# Side-chain substitutions in a nanobody against an Actinomadura rubrisoli protein

The starting design was a 117-residue nanobody (VHH), directed at a sequence from a helix-hairpin-helix domain-containing protein of Actinomadura rubrisoli.

Target: MVARRSSRRAEARQLAAADPMSAKQLGIGRRDLPGRSYDDGGLIDVNRVPAEIFTHFSGVTAEKAAHVIAVRTSLGGAFSSVEELMAMVELPPDLLDEVAEYAIIIR

Starting nanobody: QVQLVESGGGLVQSGDSLRLSCTASGRIVSINEAGWYRQAPGKRRELVADIGRGGFTFYADSVKGRFTISRDNTKDTVYLQMNSLKPEDTAVYYCNADLKDDEYEYWGKGTQVTVSS

All structures and binding outcomes were predicted from modeled complexes, not measured. Numbering is sequential along each chain, not by an antibody scheme, and every substitution was in the nanobody.

CDR3 lay along the target's arginine-rich N-terminus, while CDR1's Glu33 formed a salt bridge with target Arg9. In CDR2, Phe56 rested against target Ile44, His56, Phe57, Glu98 and Tyr102. This was the first working design.

## 1. Gly55 to Gln and Phe58 to Lys

Gly55 grazed target Ser58 and Glu98, and Phe58 packed against target Arg31. Together, the substitutions appeared in the model to leave binding about unchanged, and neither was kept. Gln55 packed on target Ser58 and made a backbone hydrogen bond with it, but Lys58 put positive charge beside target Arg31. The effects may have offset each other.

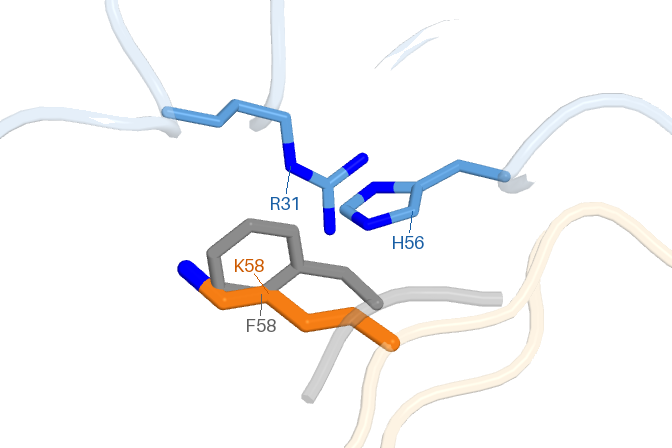
Phe58 to Lys near target Arg31 and His56, with the old side chain gray, the new one orange and target residues blue. Here and below, any dashes link polar atoms that lie close in one sampled model; the description keeps to bonds found in a majority of the models.

## 2. Phe58 to Lys

Here the ring against target Arg31 was replaced alone. Calculations indicated that this strongly disfavored complex formation, and it was dropped. No reliable pose emerged, suggesting that Gln55 had compensated for the lysine in mutant 1.

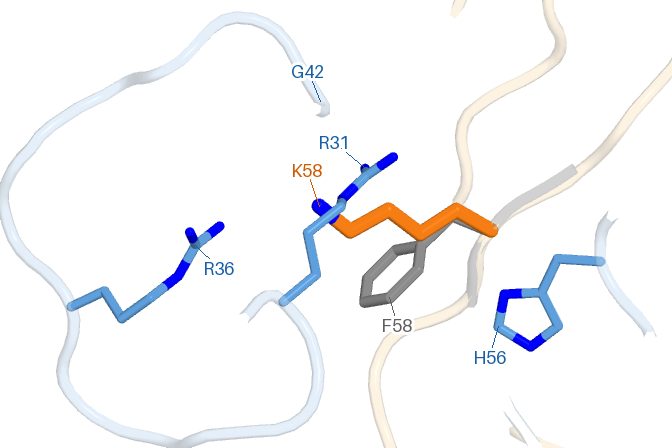
Phe58 to Lys, overlaid on the earlier pose, with target Arg31, Arg36 and His56.

## 3. Arg53 to Leu and Asp102 to Tyr

Arg53 only brushed target Glu98, Glu101 and Tyr102, while Asp102 made a backbone hydrogen bond with target Arg4. The mutant behaved as an improved binder in the predictions and became the working design. Leu53 packed on target Glu101 and made a backbone hydrogen bond with target Tyr102. The new tyrosine kept the Arg4 bond, and the nanobody's Asp50 and Asp98 gained salt bridges to target Arg5. Closer packing plausibly helped, though neither substitution was tested alone.

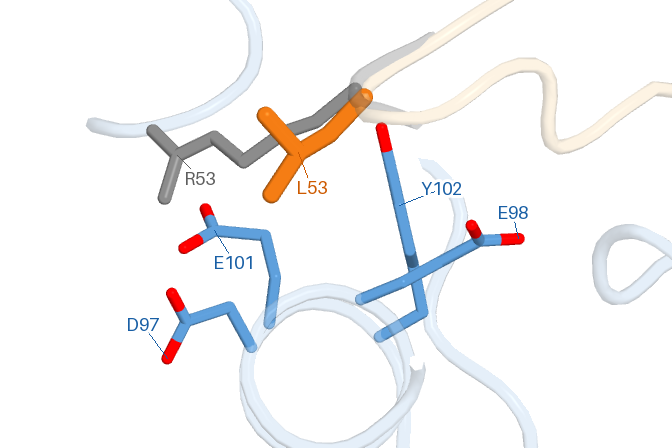
Arg53 to Leu beside target Glu98, Glu101 and Tyr102.

## 4. Asp50 to Glu and Glu105 to Asp

Asp50 formed salt bridges with target Arg5 and Arg31, and Glu105 with target Arg5 and Arg8. The mutant was predicted to bind much worse and was discarded. Glu50 lost Arg5, while Asp105 kept its bridges but stopped packing on target Val2. Since charge was conserved, side-chain length probably mattered.

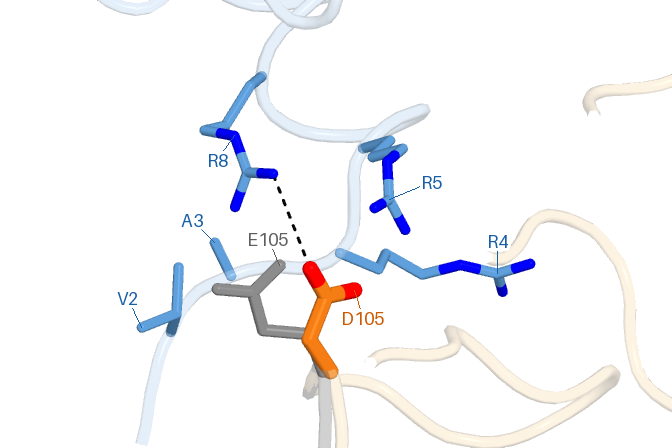
Glu105 to Asp near target Val2, Arg5 and Arg8.

## 5. Gly55 to Gln

Gly55, which scarcely reached target Ser58, was now changed alone. In the model this enhanced binding, and it was carried forward. Gln55 packed on Ser58 and made a backbone hydrogen bond with it, while the nanobody's Gly54 lost its own. The side chain probably supplied contact that glycine could not.

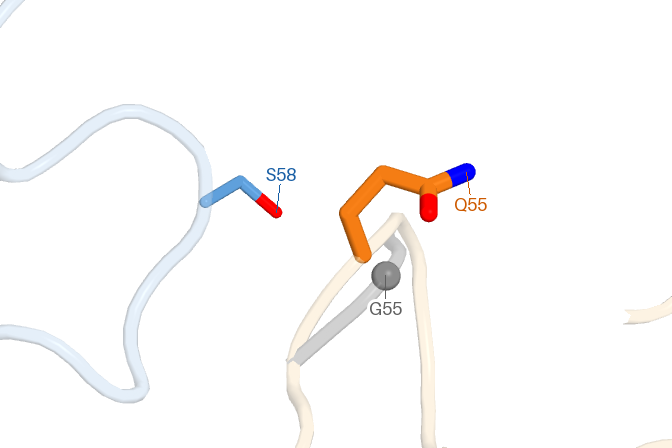
Gly55 to Gln against target Ser58.

## 6. Phe56 to Val and Phe58 to Gln

Phe56 occupied the patch that includes target Ile44, and Phe58 lay on target Arg31 and His56. By calculation, the pair disfavored complex formation and was rejected. Gln58 retained both neighbors, but Val56 no longer reached Ile44, so the smaller side chain may have underfilled the patch.

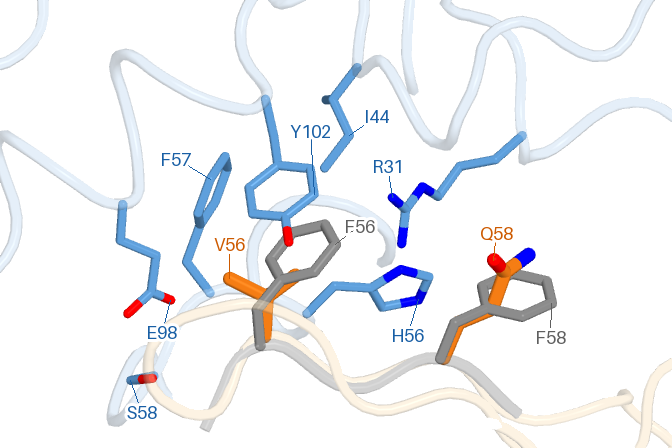
Phe56 to Val and Phe58 to Gln among target Arg31, Ile44, His56, Phe57 and Tyr102.

## 7. Gly52 to Glu and Asn96 to Arg

Gly52 lightly touched target Tyr102, and Asn96 hydrogen-bonded to target Arg5. The modeled mutant was a severely compromised binder and was not kept. Glu52 formed salt bridges with target Arg5 and Arg31, but Arg96 sat near the like-charged target Arg4. The pose shifted, separating Gln55 from target Ser58. Added bulk or repulsion may have outweighed the new bridges.

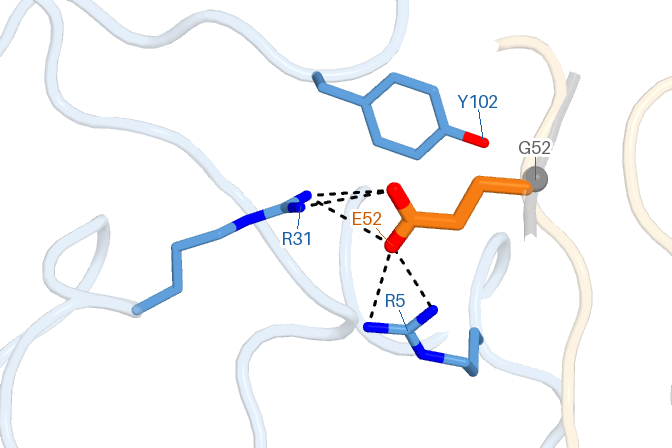
Gly52 to Glu with target Arg5, Arg31 and Tyr102.

## 8. Leu53 to Glu and Phe56 to Tyr

Leu53 packed on target Glu101 and Tyr102, and Phe56 on the Ile44 patch. Predicted binding was far worse, so both original residues stayed. Glu53 brought negative charge close to target Glu101, and Tyr56 lost contact with Ile44. Repulsion, a poorly accommodated hydroxyl, or both could have been responsible.

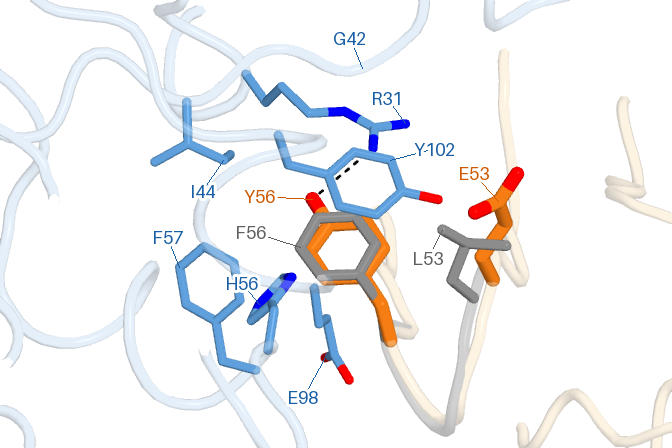
Leu53 to Glu and Phe56 to Tyr near target Ile44, His56, Glu98 and Tyr102.

## 9. Asp98 to Thr and Tyr104 to Ile

Asp98 packed on target Arg4 and Arg5, forming a salt bridge with the latter, while Tyr104 covered target Met1 and Val2. The substitutions appeared to impair modeled binding severely and were dropped. The mutant could not be placed with confidence. Losing both charge and ring may have loosened CDR3's hold.

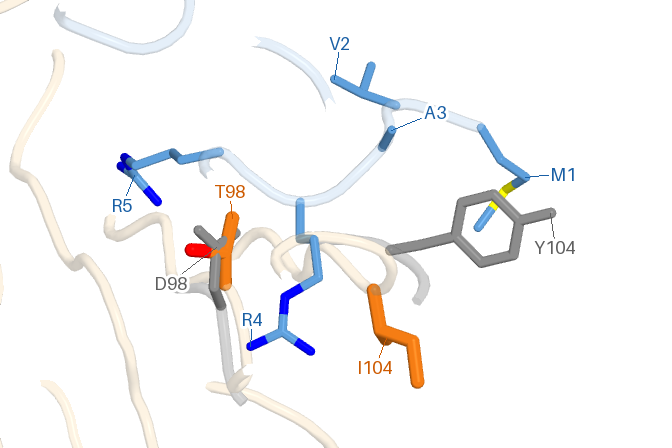
Asp98 to Thr and Tyr104 to Ile, overlaid on the earlier pose, along target Met1 to Arg5.

## 10. Gln55 to Glu and Phe58 to Lys

Gln55 lay against target Ser58, and Phe58 against target Arg31 and His56. Calculations indicated that this combination favored complex formation, and it became the working design. Glu55 preserved the Ser58 contacts. Lys58 kept the packing and hydrogen-bonded to the Arg31 backbone, despite the like-charged target Arg36 nearby. Given mutants 1 and 2, lysine's effect seemed to depend on its surroundings, perhaps including the balancing charge of Glu55.

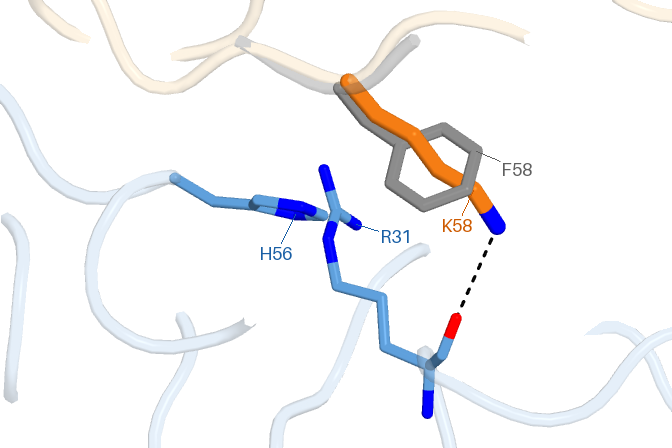
Phe58 to Lys beside target Arg31 and His56.

## 11. Asp98 to Thr and Tyr104 to Trp

Asp98 still paired with target Arg5, and Tyr104 with target Met1 and Val2. In the predictions, the mutant was a greatly weakened binder and was set aside. Its pose was uncertain even with a ring retained at 104. This cast suspicion on Thr98, shared with mutant 9, although tryptophan might also have fitted badly.

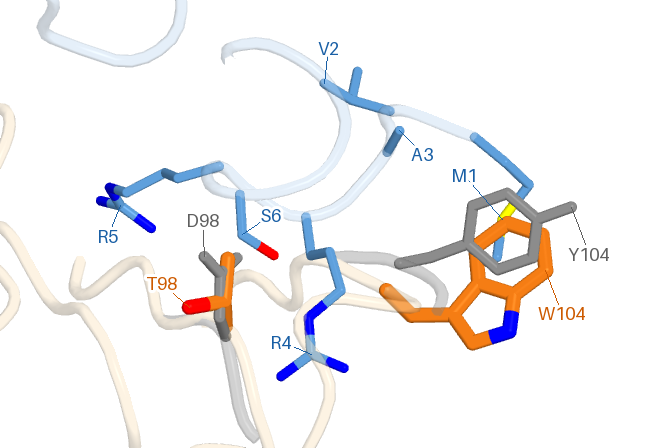
Asp98 to Thr and Tyr104 to Trp, overlaid on the earlier pose, with target Met1, Val2, Arg4 and Arg5.

## 12. Asp50 to Glu and Glu103 to Tyr

Asp50 formed a salt bridge with target Arg5, and Glu103 bonded backbone to backbone with target Arg4. This mutant was expected to bind much worse and was rejected. With no dependable pose, the cause remained unclear, though it shared Glu50 with mutant 4.

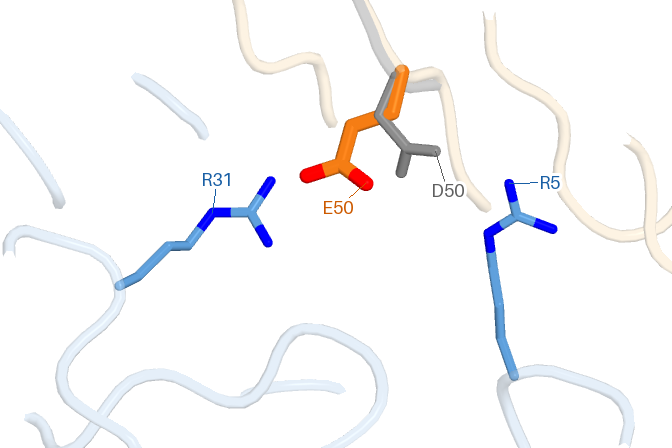
Asp50 to Glu, overlaid on the earlier pose, near target Arg5 and Arg31.

## 13. Ala34 to Thr and Thr57 to Asn

Ala34 skimmed target Arg5, and Thr57 bonded backbone to backbone with target His56. Modeled binding was sharply impaired, and the pair was discarded. Both contacts survived, and Asn57 added a backbone hydrogen bond with target Arg31, so the contacts did not explain the decline.

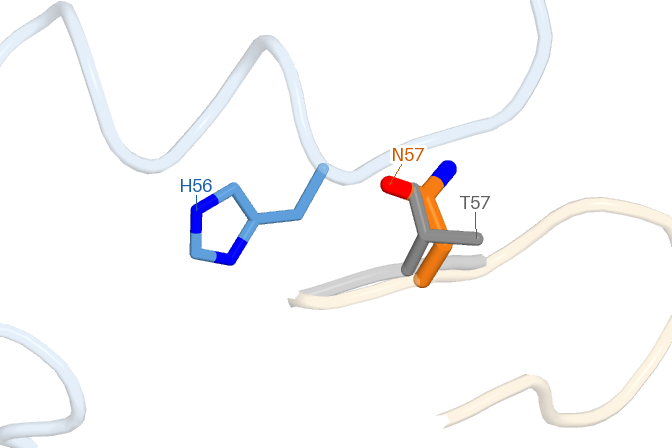
Thr57 to Asn next to target His56.

## 14. Glu33 to Tyr and Tyr104 to Leu

Besides its salt bridge with target Arg9, Glu33 packed on target Arg5 and hydrogen-bonded to target Tyr102. Tyr104 rested on target Met1 and Val2. Complex formation was calculated to be strongly disfavored, and neither substitution was retained. No credible pose was found, possibly because both ends of the target's N-terminal segment lost their partners.

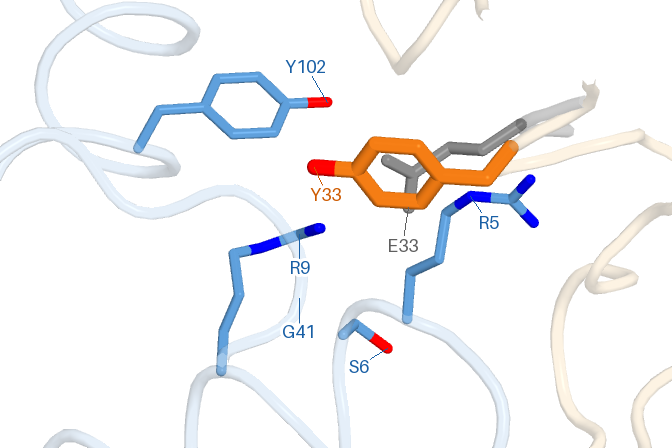
Glu33 to Tyr, overlaid on the earlier pose, with target Arg5, Arg9 and Tyr102.

## 15. Glu33 to Leu

Glu33, which linked target Arg9 and Tyr102, was next replaced alone. The mutant behaved as a far poorer binder in the model and was dropped. Leu33 packed on target Arg5 and Tyr102 but could make neither polar interaction, and the pose shifted. Packing apparently could not replace the carboxylate.

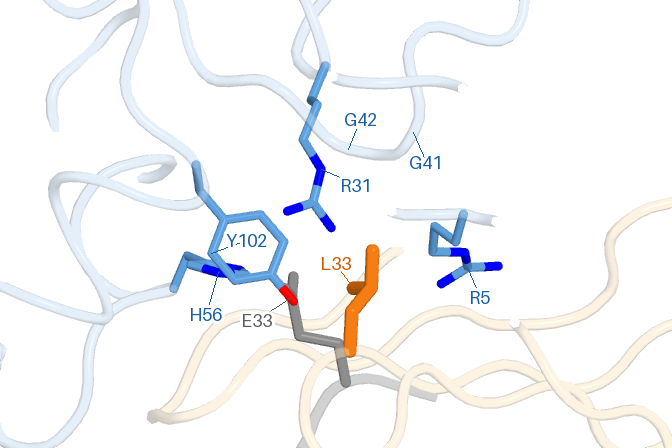
Glu33 to Leu, with the old binder overlaid on the new pose, near target Arg5 and Tyr102.

## 16. Asp50 to Glu and Lys100 to Glu

Asp50 paired with target Arg5, while Lys100 made only marginal contact with target Arg4. The mutant was predicted to bind far worse and was not adopted. It yielded no trustworthy pose, although added negative charge might have suited these arginines. Glu50 had accompanied a large decline each time, implicating its length, but was never tested alone.

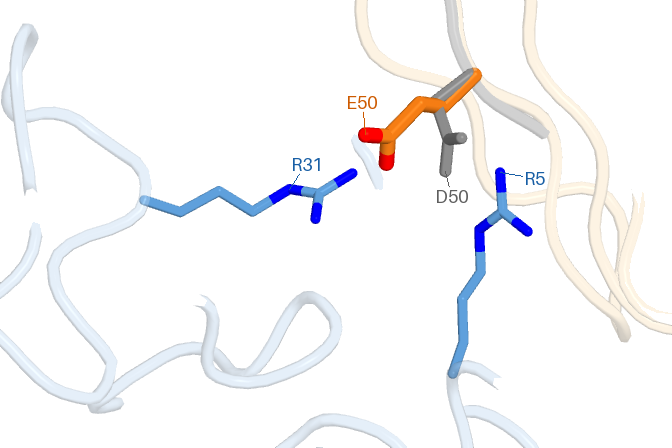
Asp50 to Glu, overlaid on the earlier pose, beside target Arg5 and Arg31.

## The final design and what the target favors

Mutant 10 was best overall, carrying Arg53 to Leu, Gly55 to Glu, Phe58 to Lys and Asp102 to Tyr. It was predicted to bind far better than the starting design, with a confidently modeled interface.

Final nanobody: QVQLVESGGGLVQSGDSLRLSCTASGRIVSINEAGWYRQAPGKRRELVADIGLGEFTKYADSVKGRFTISRDNTKDTVYLQMNSLKPEDTAVYYCNADLKDYEYEYWGKGTQVTVSS

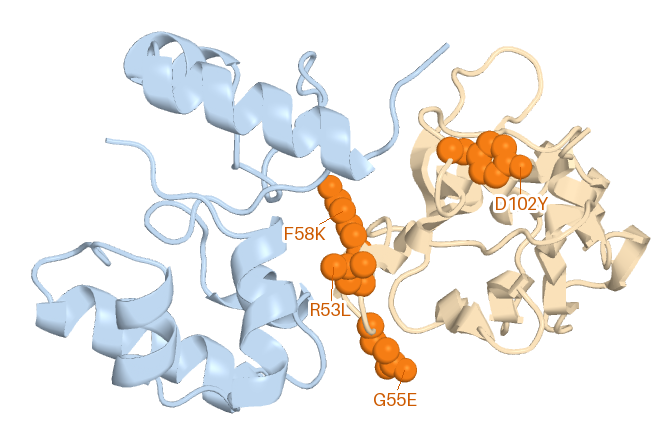
The final complex, with the target pale blue, the nanobody pale orange and side chains that differ from the start as orange spheres.

The predictions favored acidic side chains of suitable reach around target Arg5, Arg8 and Arg9, supplied by the nanobody's Glu33, Asp50, Asp98 and Glu105. They also favored keeping Asn96 against target Arg5 and Tyr104 over target Met1 and Val2, with CDR3's backbone bonded along that stretch.

In CDR2, they favored nonpolar leucine at 53 beside target Glu101, phenylalanine at 56 reaching target Ile44, and glutamine or glutamate at 55 against target Ser58. Lysine at 58 was part of an improvement only alongside Glu55.

The changes to avoid, according to the predictions, were removing the acid at 33 or 98, lengthening Asp50, replacing Phe56 or Tyr104, and placing like charges beside target Arg4 or Glu101. Only Glu33 among these was tested alone, so the other cautions remained inferences from paired substitutions.